Mutations in a minibinder designed against RNA polymerase subunit sigma

The target was RNA polymerase subunit sigma.

Target sequence: MEEKVEELIDIYKQQIYSLCYKLAKTKEDAEDIFQETWIKVFSSRHQLSCVENYKKWITTICVRAFYDFYRKKKRWKDRVLDLFYKEDGGEIDFADEVNISEEFIQKVEAEMIREVIQLLNEKYKTVLVLYYYEQYSYKEMSEILNIPIGTVKYRLNYAKKQMREHLEGFVYDGR

Starting minibinder sequence: SLEELKELKAMVKEEAKEAQEEAEENGIDPEELQKILDGYTAPILVLDILIDALEEEEEAAKQ

In silico complex, binder last:
């Protein structure tokens, strides 16, 4: 089984590294979560004989390592200060009335999308990343996250609404 | 229109699939492949946001 874990690392390390970078707030955090993922894979190696989909199984472990990492590191006071005292002015941005236009489409860039995703609560960020960037089905996401499919659909729809509000703030914010 | 947005989304998805297949055939570094695919992901997400908004408007109009 140890030889199988080494094989899985070789096959999936780039995909898991990419997932960690999409989920984590910083590069340093992503690297820590990546290492923790493989420690957890090794510790769970006795389950390998029962695993039908190795990618999904490792992704599940990675998502749990991500949640555990930020749960342990969460200092709510620091998060509140970050929300209210942003470097660029110290004010909370207000969304104007929702209006989708051709200007919105023309100004939206992939980098802007990734930045807005980082503003979301972790459970909404996770469903967007799993669905759009990792291309899991609703059923696969339900299994990875251990939540009902209805909850997956709800979180995804809510996440898209939050994305819309943030992106419209970007487009009409200024300039 | 809603149907035009869905067609555009399908076109973007097919282009992403073709880009992925071509990159895999040419042995492109997985990190570079991921950056290429991320470029297609943002338009797909934006199109879904627009489609959801238009579907909500159509449902409201039927009341």
């Amino acid at each position: 089984m140890e030889e199988k874990v080494e094989e899985l690392i070789d096959i999936y390390k780039q995909q898991i590294y990419s997932l960690c970078y999409k989920l984590a707030k910083t590069k340093e955090d992503a690297e820590d979560i990546f290492q923790e993922t493989w420690i957890k894979v090794f510790s769970s190696r006795h389950q390998l004989s029962c695993v039908e989909n190795y990618k999904k199984w490792i992704t599940t472990i990675c998502v749990r390592a991500f949640y555990d990492f930020y749960r342990k590191k969460k200092r709510w006071k620091d998060r509140v200060l970050d929300l209210f005292y942003k470097e660029d002015g110290g004010e909370i941005d207000f969304a104007d009335e929702v209006n989708i236009s051709e200007e919105f489409i023309q100004k939206v860039e992939a980098e802007m999308i990734r930045e807005v995703i980082q503003l979301l609560n972790e459970k909404y960020k996770t469903v967007l990343v799993l669905y759009y960037y990792e291309q899991y089905s609703y059923k696969e996401m339900s299994e990875i996250l251990n939540i009902p499919i209805g909850t997956v659909k709800y979180r995804l729809n809510y996440a898209k609404k939050q994305m819309r509000e943030h992106l419209e703030g970007f487009v009409y914010d200024g300039r | 229109s809603l149907e035009e947005l869905k067609e555009l989304k399908a076109m973007v998805k097919e282009e992403a699939k073709e880009a992925q297949e071509e990159a895999e055939e040419n042995g492109i570094d997985p990190e570079e492949l991921q950056k290429i695919l991320d470029g297609y992901t943002a338009p797909i997400l934006v199109l879904d946001i627009l489609i959801d908004a238009l579907e909500e408007e159509e449902e409201a109009a039927k009341q």

All structures and effects on binding described here were computed predictions, and none was measured.

Variant 1. M11R+Q34L changed one residue in each binder helix. M11, in helix 1, had no stable target contact, and Q34, in helix 2, only grazed target S18, K22 and Y133. The variant was predicted to strengthen binding greatly over the starting design and became the running best. L34 packed against target Q14, while R11 made no stable contact. Binder L47 also gained a contact with target I105, and binder A42 lost one with target A110. Helix 2 may have seated better, but the two mutations' contributions could not be separated.

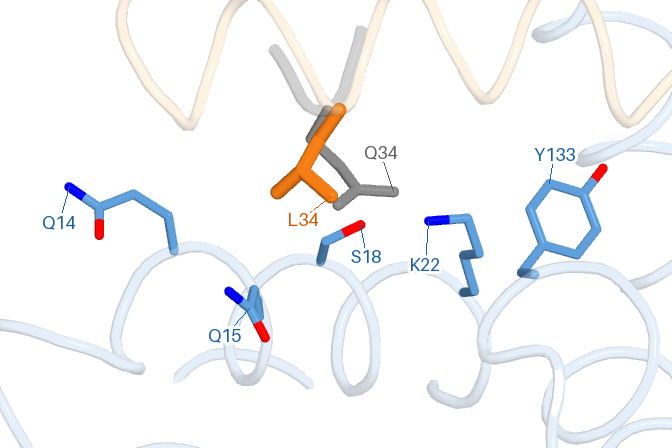
Q34L is shown with target Q14, S18, K22 and Y133, with the old side chain gray, the new one orange and target residues blue. These views use one predicted model apiece and draw its polar contacts as dashes; only those that persist from model to model count as bonds in the text.

Variant 2. G39Q+P43K replaced two helix 2 residues at the fringe of contact, G39 near target A110 and P43 near target I105 and V108. The pair was predicted to strengthen binding and was carried forward. Q39 packed against target A110 and hydrogen-bonded to its backbone, and K43 rested against target V108. Besides adding contacts, the mutations may have steadied the helix, since glycine and proline both tend to destabilize one.

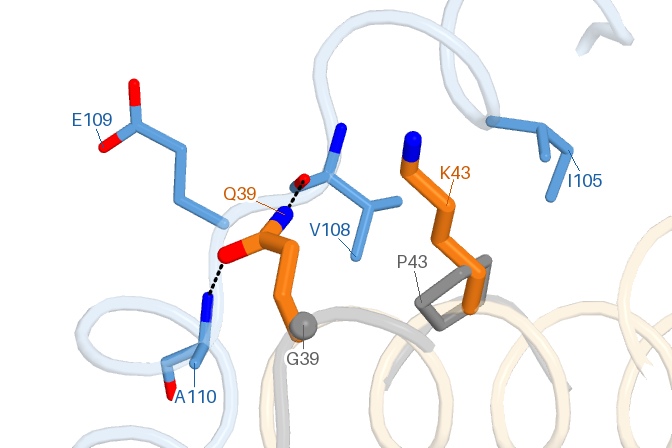
G39Q+P43K is shown with target I105, V108, E109 and A110.

Variant 3. K43Y+L45A altered helix 2 where K43 met target V108 and L45 met target Y132. It was predicted to weaken binding greatly and was discarded. Y43 reached target I105 as well as V108, A45 still touched target Y132, and binder D38 gained a salt bridge to target R114. These contacts did not explain the decline, although alanine may have buried too little nonpolar surface.

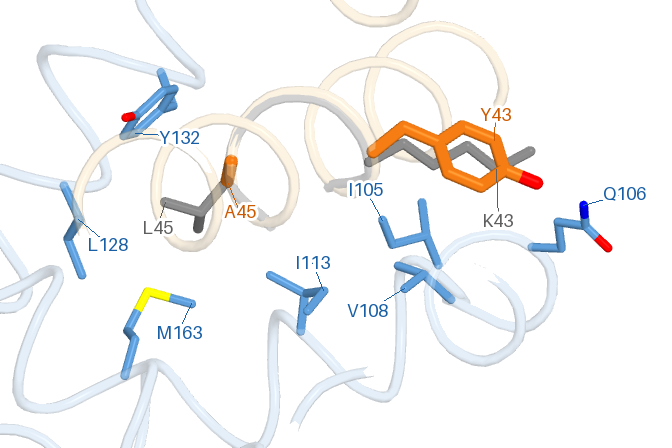
K43Y+L45A is shown with target I105, V108, L128 and Y132.

Variant 4. In L47M+E56Q, both in helix 2, the original leucine lay against target I105 and the glutamate formed salt bridges with target K161 and R164. Predicted binding was essentially unchanged, and the running best was retained. M47 kept the contact with target I105, whereas Q56 had no stable partner. The lost salt bridges may have been worth little, as is common for charge pairs exposed to water.

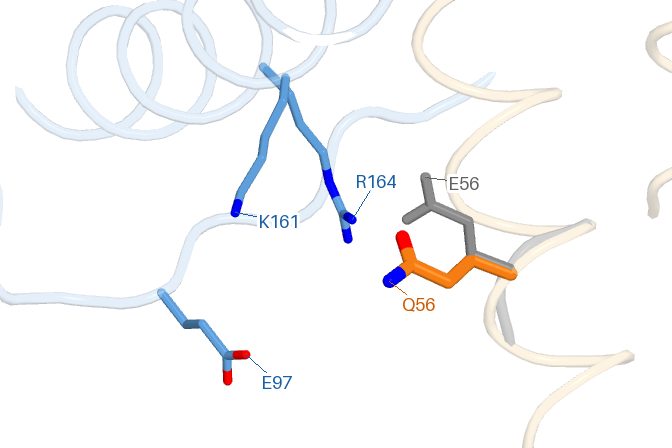
E56Q is shown with target K161 and R164.

Variant 5. L34Q+A42S restored the starting glutamine at binder position 34, where leucine touched target Q14, and replaced a helix 2 alanine lying against target A110 and I113. The variant was predicted to leave binding about the same and was not kept. Q34 only brushed the target, while S42 preserved the alanine's contacts and added a hydrogen bond to target Y133. A loss and a gain may have cancelled, or both may have been small.

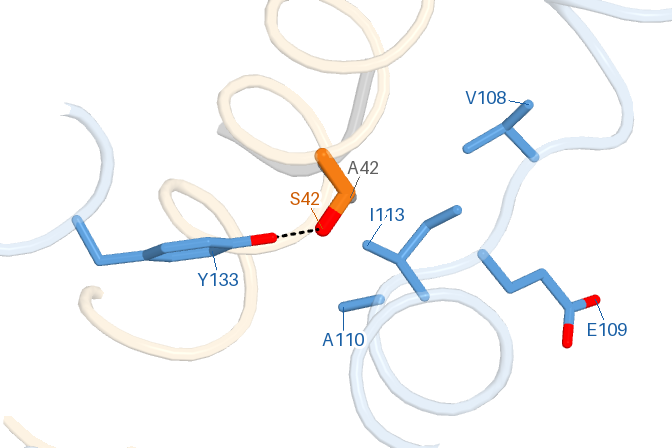
A42S is shown with target A110, I113 and Y133.

Variant 6. A42M+E56Q changed the alanine beside target A110 and I113 and the glutamate paired with target K161 and R164. It was predicted to weaken binding sharply and was dropped. M42 kept both neighbors, and Q56 only grazed target R164. However, binder Q39 lost its hydrogen bond to the target A110 backbone, and binder K43 left target V108. Because E56Q had been tolerated in variant 4, the likelier cause was the larger methionine pushing this part of helix 2 away.

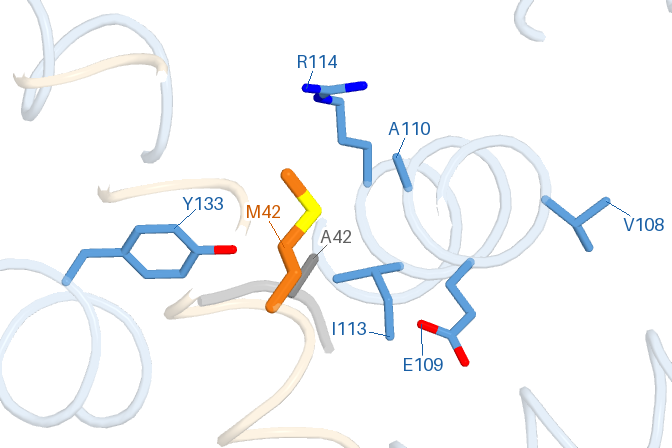
A42M is shown with target V108, A110 and I113.

Variant 7. L47I+E57R involved two helix 2 residues, L47 against target I105 and E57 without a stable target contact. No appreciable change in binding was predicted, so the running best stood. I47 still met target I105, and R57 came only marginally into contact with target D96. Together with variant 4, this suggested that binder position 47 accepted several nonpolar shapes.

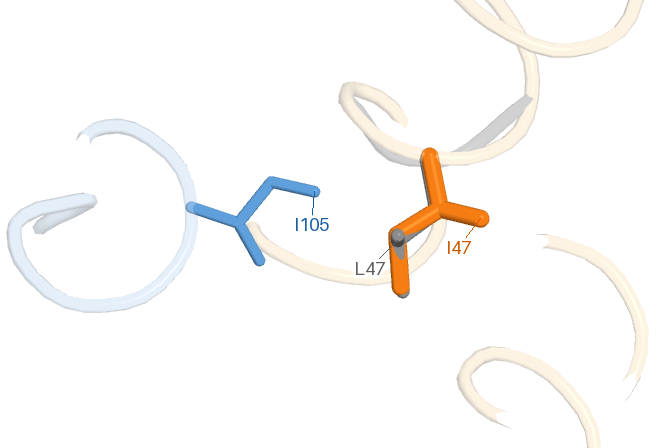
L47I is shown with target I105.

Variant 8. D38V+E57S removed two negative charges from helix 2. D38 had formed a salt bridge with target K22 and touched target Y133, while E57 had no stable partner. The variant was predicted to weaken binding greatly and was rejected. V38 still touched target Y133 but could not form the salt bridge, and S57 remained unengaged. Binder L34 lost target Q14, while binder L5 gained target I100. Losing the charge pair with target K22 was the most plausible cause.

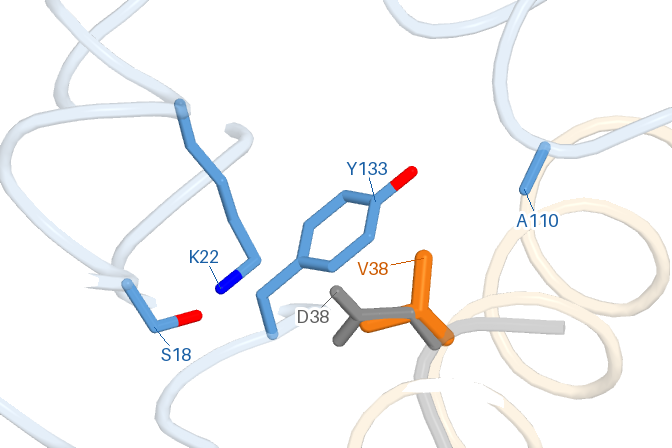
D38V is shown with target K22 and Y133.

Variant 9. D48Y+I49V+L54F changed the later part of helix 2. D48 had packed against and hydrogen-bonded to target Y132, I49 had touched target K160, M163 and R164, and L54 had no stable contact. The combination was predicted to weaken binding substantially and was not kept. Y48 stayed against target Y132 without the hydrogen bond, and binder I44 lost contact with that tyrosine. V49 kept the isoleucine's partners, F54 reached target I100, and some packing appeared elsewhere. Disruption around target Y132 may have outweighed these gains, though no mutation was tested alone.

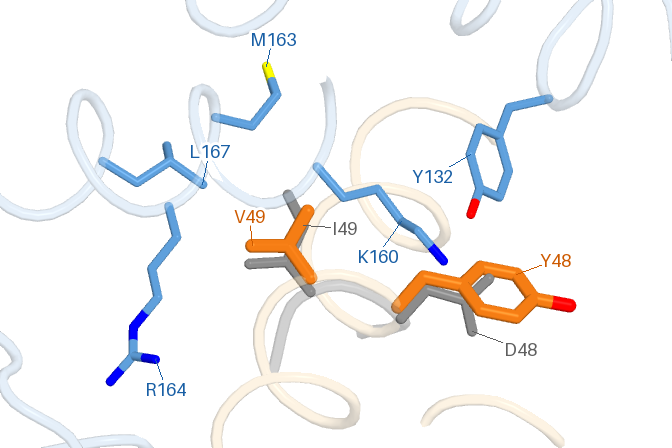
D48Y+I49V is shown with target Y132, K160, M163 and R164.

Variant 10. L45M+A53T modified helix 2 where L45 contacted target Y132 and A53 contacted target R164. Binding was predicted to stay much the same, and neither mutation was adopted. M45 extended among target I113, I117, L128, Y132 and Y133, and T53 stayed against target R164. The wider reach of methionine brought no evident benefit, perhaps because confining a flexible side chain offset the extra packing.

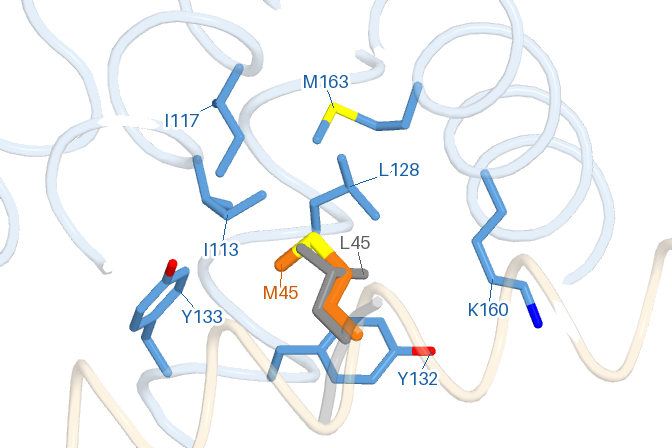
L45M is shown with target I113, I117, L128, Y132 and Y133.

Variant 11. I49E+L50I replaced adjacent helix 2 residues, I49 against target K160, M163 and R164 and L50 against target I100. The variant was predicted to weaken binding greatly and was discarded. E49 formed a salt bridge with target R164 and touched target I100, while I50 made only glancing contacts. The binder shifted, bringing its K13 to target Q135 and its Q20 to target K22, and binder L34 and D38 lost their contacts. Placing a charge on a largely nonpolar patch may have displaced the helix despite the new salt bridge.

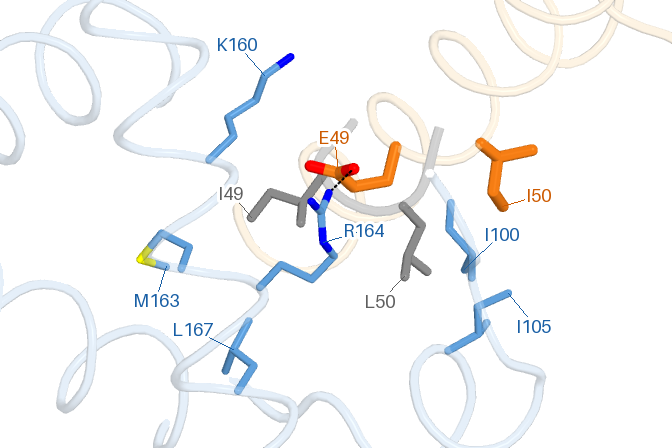
I49E+L50I is shown with target I100, K160, M163 and R164.

Variant 12. Q39F+A42L substituted the glutamine hydrogen-bonded to the target A110 backbone and the alanine against target A110 and I113. It was predicted to weaken binding markedly, leaving the running best in place. F39 had no stable contact, and L42 kept the alanine's neighbors. Further along helix 2, K43 and V46 lost target V108, and L47 lost target I105. As in variant 6, bulk at binder position 42 probably lifted the helix, and the missing hydrogen bond may have added to the cost.

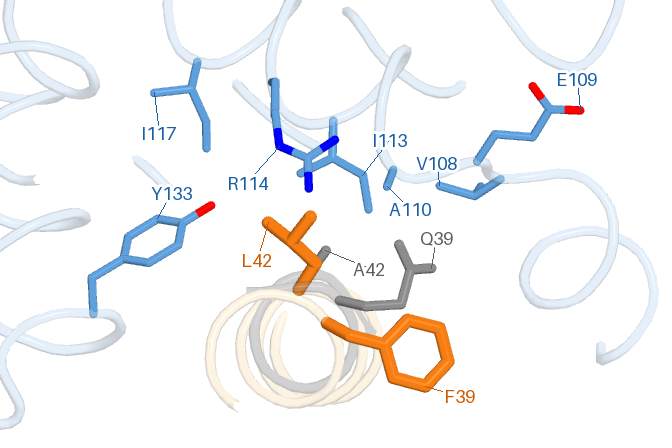
Q39F+A42L is shown with target V108, A110 and I113.

Variant 13. S1G+T41N+A42S changed the binder's first residue, which had no stable target contact, and two helix 2 residues. T41 had lain against target Y132 and Y133, and A42 against target A110 and I113. The variant was predicted to strengthen binding and became the running best. N41 and S42 retained that packing and added hydrogen bonds to target Q135 and Y133, respectively. G1 only grazed the target, and binder D38 lost its contact with target Y133. The new hydrogen bonds offered a plausible explanation, although A42S had brought no net gain alongside L34Q in variant 5.

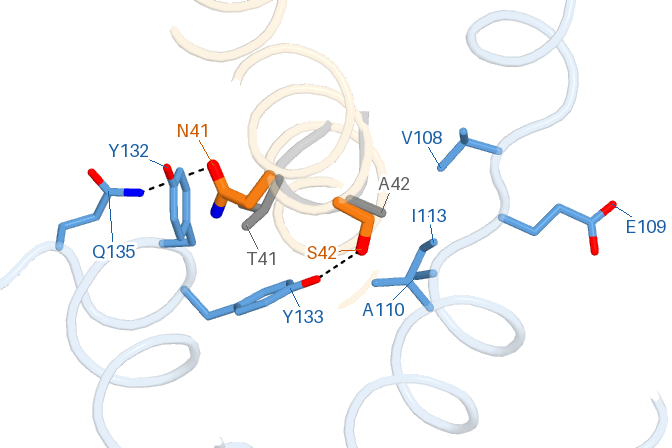
T41N+A42S is shown with target A110, I113, Y132, Y133 and Q135.

Variant 14. D38V+A53T exchanged the aspartate salt-bridged to target K22 and the alanine resting on target R164. It was predicted to weaken binding greatly and was rejected. V38 merely brushed target A110, while T53 kept target R164. Binder V46, L50 and E56 lost contacts with target F104, I105 and K161, respectively. Since A53T had been tolerated in variant 10 and D38V also featured in variant 8, the result again pointed to the salt bridge with target K22.

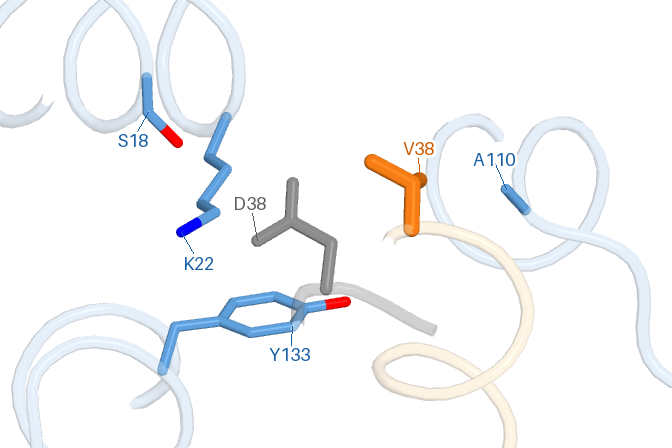
D38V is shown with target K22, A110 and Y133.

Variant 15. E4R+I49L reversed a helix 1 charge that sat near the like-charged target E102 and reshaped the helix 2 residue against target K160, M163 and R164. Predicted binding hardly changed, and the variant was not adopted. R4 formed a salt bridge with target E102, and L49 kept target K160 and M163 but not R164. Binder L8 lost target I105, and binder E56 lost its salt bridge to target K161. These losses may have balanced any benefit from relieving the repulsion.

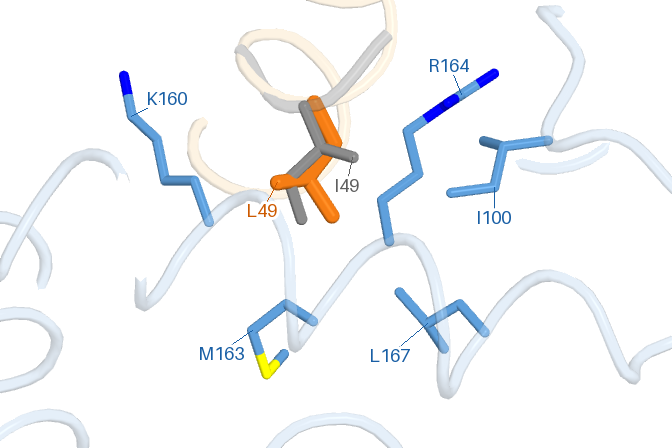
I49L is shown with target K160, M163 and R164.

Variant 16. Q20L+L54A changed Q20, which had no stable target contact from helix 1, and L54, which in the running best lay against target loop residues Y172 and D173. The pair was predicted to have little effect on binding and was not kept. Neither new residue engaged the target steadily. Binder N41 gained a hydrogen bond to the target Y132 backbone, binder E56 switched from target K161 to R164, and binder L50 lost target I105. The loop contact at binder position 54 therefore appeared dispensable.

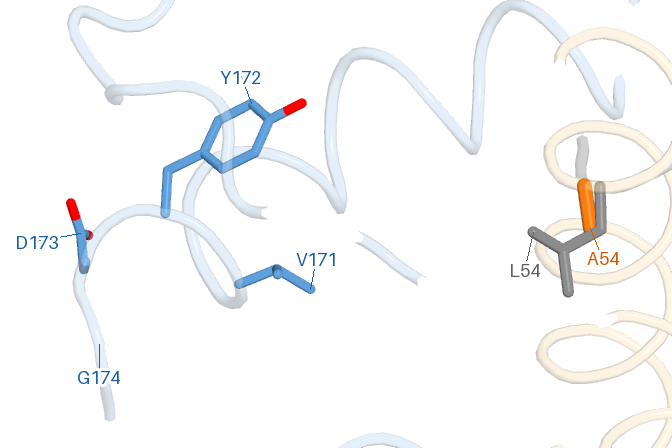
L54A is shown with target Y172 and D173.

Variant 17. L45Y+A53Q enlarged the helix 2 side chains that touched target Y132 and R164, respectively. It was predicted to weaken binding sharply and was discarded. Y45 contacted target I113, I117, L128, Y132 and M163, and Q53 contacted target N99 and R164. Binder L8 lost target I105, while binder E56 gained a salt bridge to target R164. A rigid ring with a polar hydroxyl may have suited this nonpolar pocket less well than leucine or methionine, but a cost from A53Q could not be excluded.

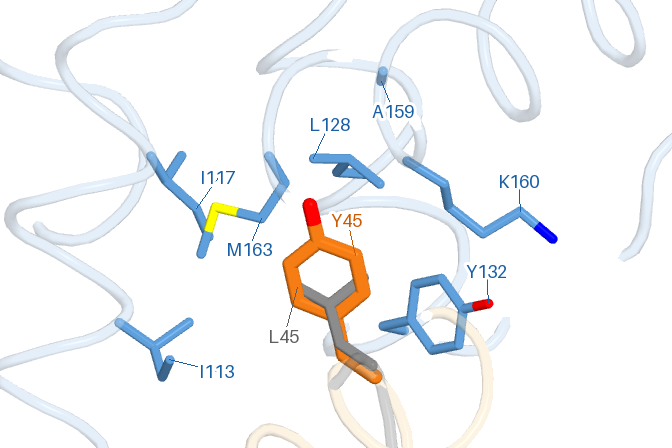
L45Y is shown with target I113, I117, L128, Y132 and M163.

Variant 18. L34S+V46I+A61R spanned helix 2. L34 had touched target Q14 and Q15, V46 had sat among target F104, I105, V108 and I113, and A61 had no stable contact. Binding was predicted to remain about the same, and the running best was retained. S34 hydrogen-bonded to target S18, I46 contacted target V108, I113 and L167, and R61 stayed unengaged. Binder Q39 lost a hydrogen bond to the target V108 backbone but gained packing against target A110. The variant seemed to trade contacts for others of similar value.

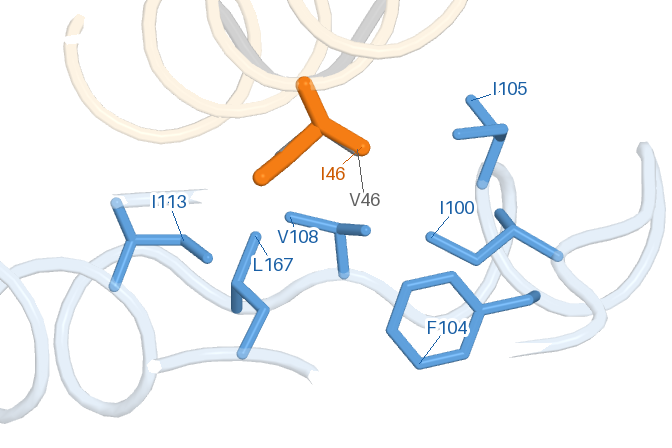
V46I is shown with target F104, I105, V108, I113 and L167.

Variant 19. L45I+L47A+L54R replaced three helix 2 leucines, L45 against target Y132, L47 against target I105, and L54 against target Y172 and D173. It was predicted to leave binding essentially unchanged and was not adopted. I45 touched target L128, Y132 and Y133, A47 only grazed target I105, and R54 had no stable partner. Binder S42 and V46 lost some packing, while binder D38 regained target Y133. The result suggested that isoleucine could serve at binder position 45 and that positions 47 and 54 were peripheral.

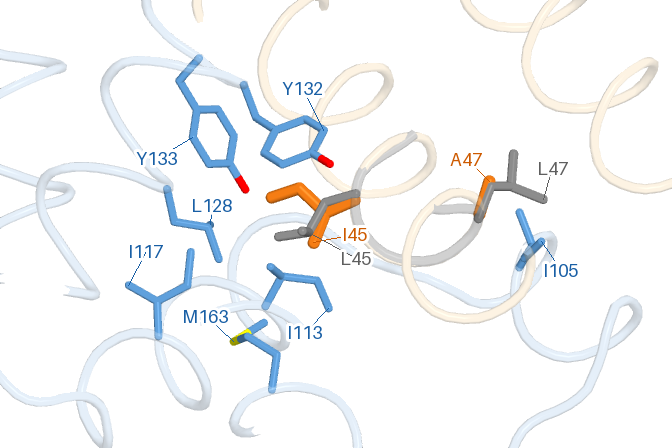
L45I+L47A is shown with target I105, L128, Y132 and Y133.

The best design overall was variant 13, which carried S1G+M11R+Q34L+G39Q+T41N+A42S+P43K, accumulated from variants 1, 2 and 13. Together these mutations were predicted to strengthen binding greatly over the starting design, and the interface was modelled with confidence.

Final minibinder sequence: GLEELKELKARVKEEAKEAQEEAEENGIDPEELLKILDQYNSKILVLDILIDALEEEEEAAKQ

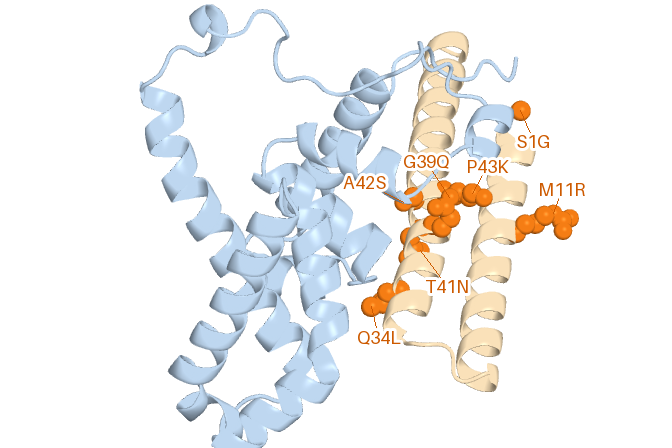
The whole final complex is shown with the target pale blue, the binder pale orange and the side chains that differ from the start as orange spheres.

The predictions favored an interface carried mainly by binder helix 2, although every variant combined mutations, so the preferences of single positions remained inferences. The favored polar residues were D38 for a salt bridge to target K22, Q39 for hydrogen bonds to the target backbone at V108 and A110, and N41, S42 and D48 for hydrogen bonds to target Q135, Y133 and Y132, respectively. Medium-sized nonpolar side chains suited binder position 45 beside target Y132, position 46 among target F104, I105, V108 and I113, and position 49 against target K160, M163 and R164. Binder K43 and L50 added packing around target I105. Binder positions 34, 47, 54 and 56 were more permissive, each accepting a substitution in a variant with little predicted effect.

The predictions argued against removing the negative charge at binder position 38, placing a side chain as large as leucine or methionine at position 42, or introducing glutamate at position 49. Less directly, they disfavored glycine or phenylalanine at 39, proline or tyrosine at 43, alanine or tyrosine at 45, and tyrosine at 48. Extra contacts alone did not reliably improve predicted binding. The favored binder had a closely seated helix, with a small residue at position 42, moderate nonpolar bulk at 45, 46 and 49, and its polar contacts with target K22, A110 and Y132 intact.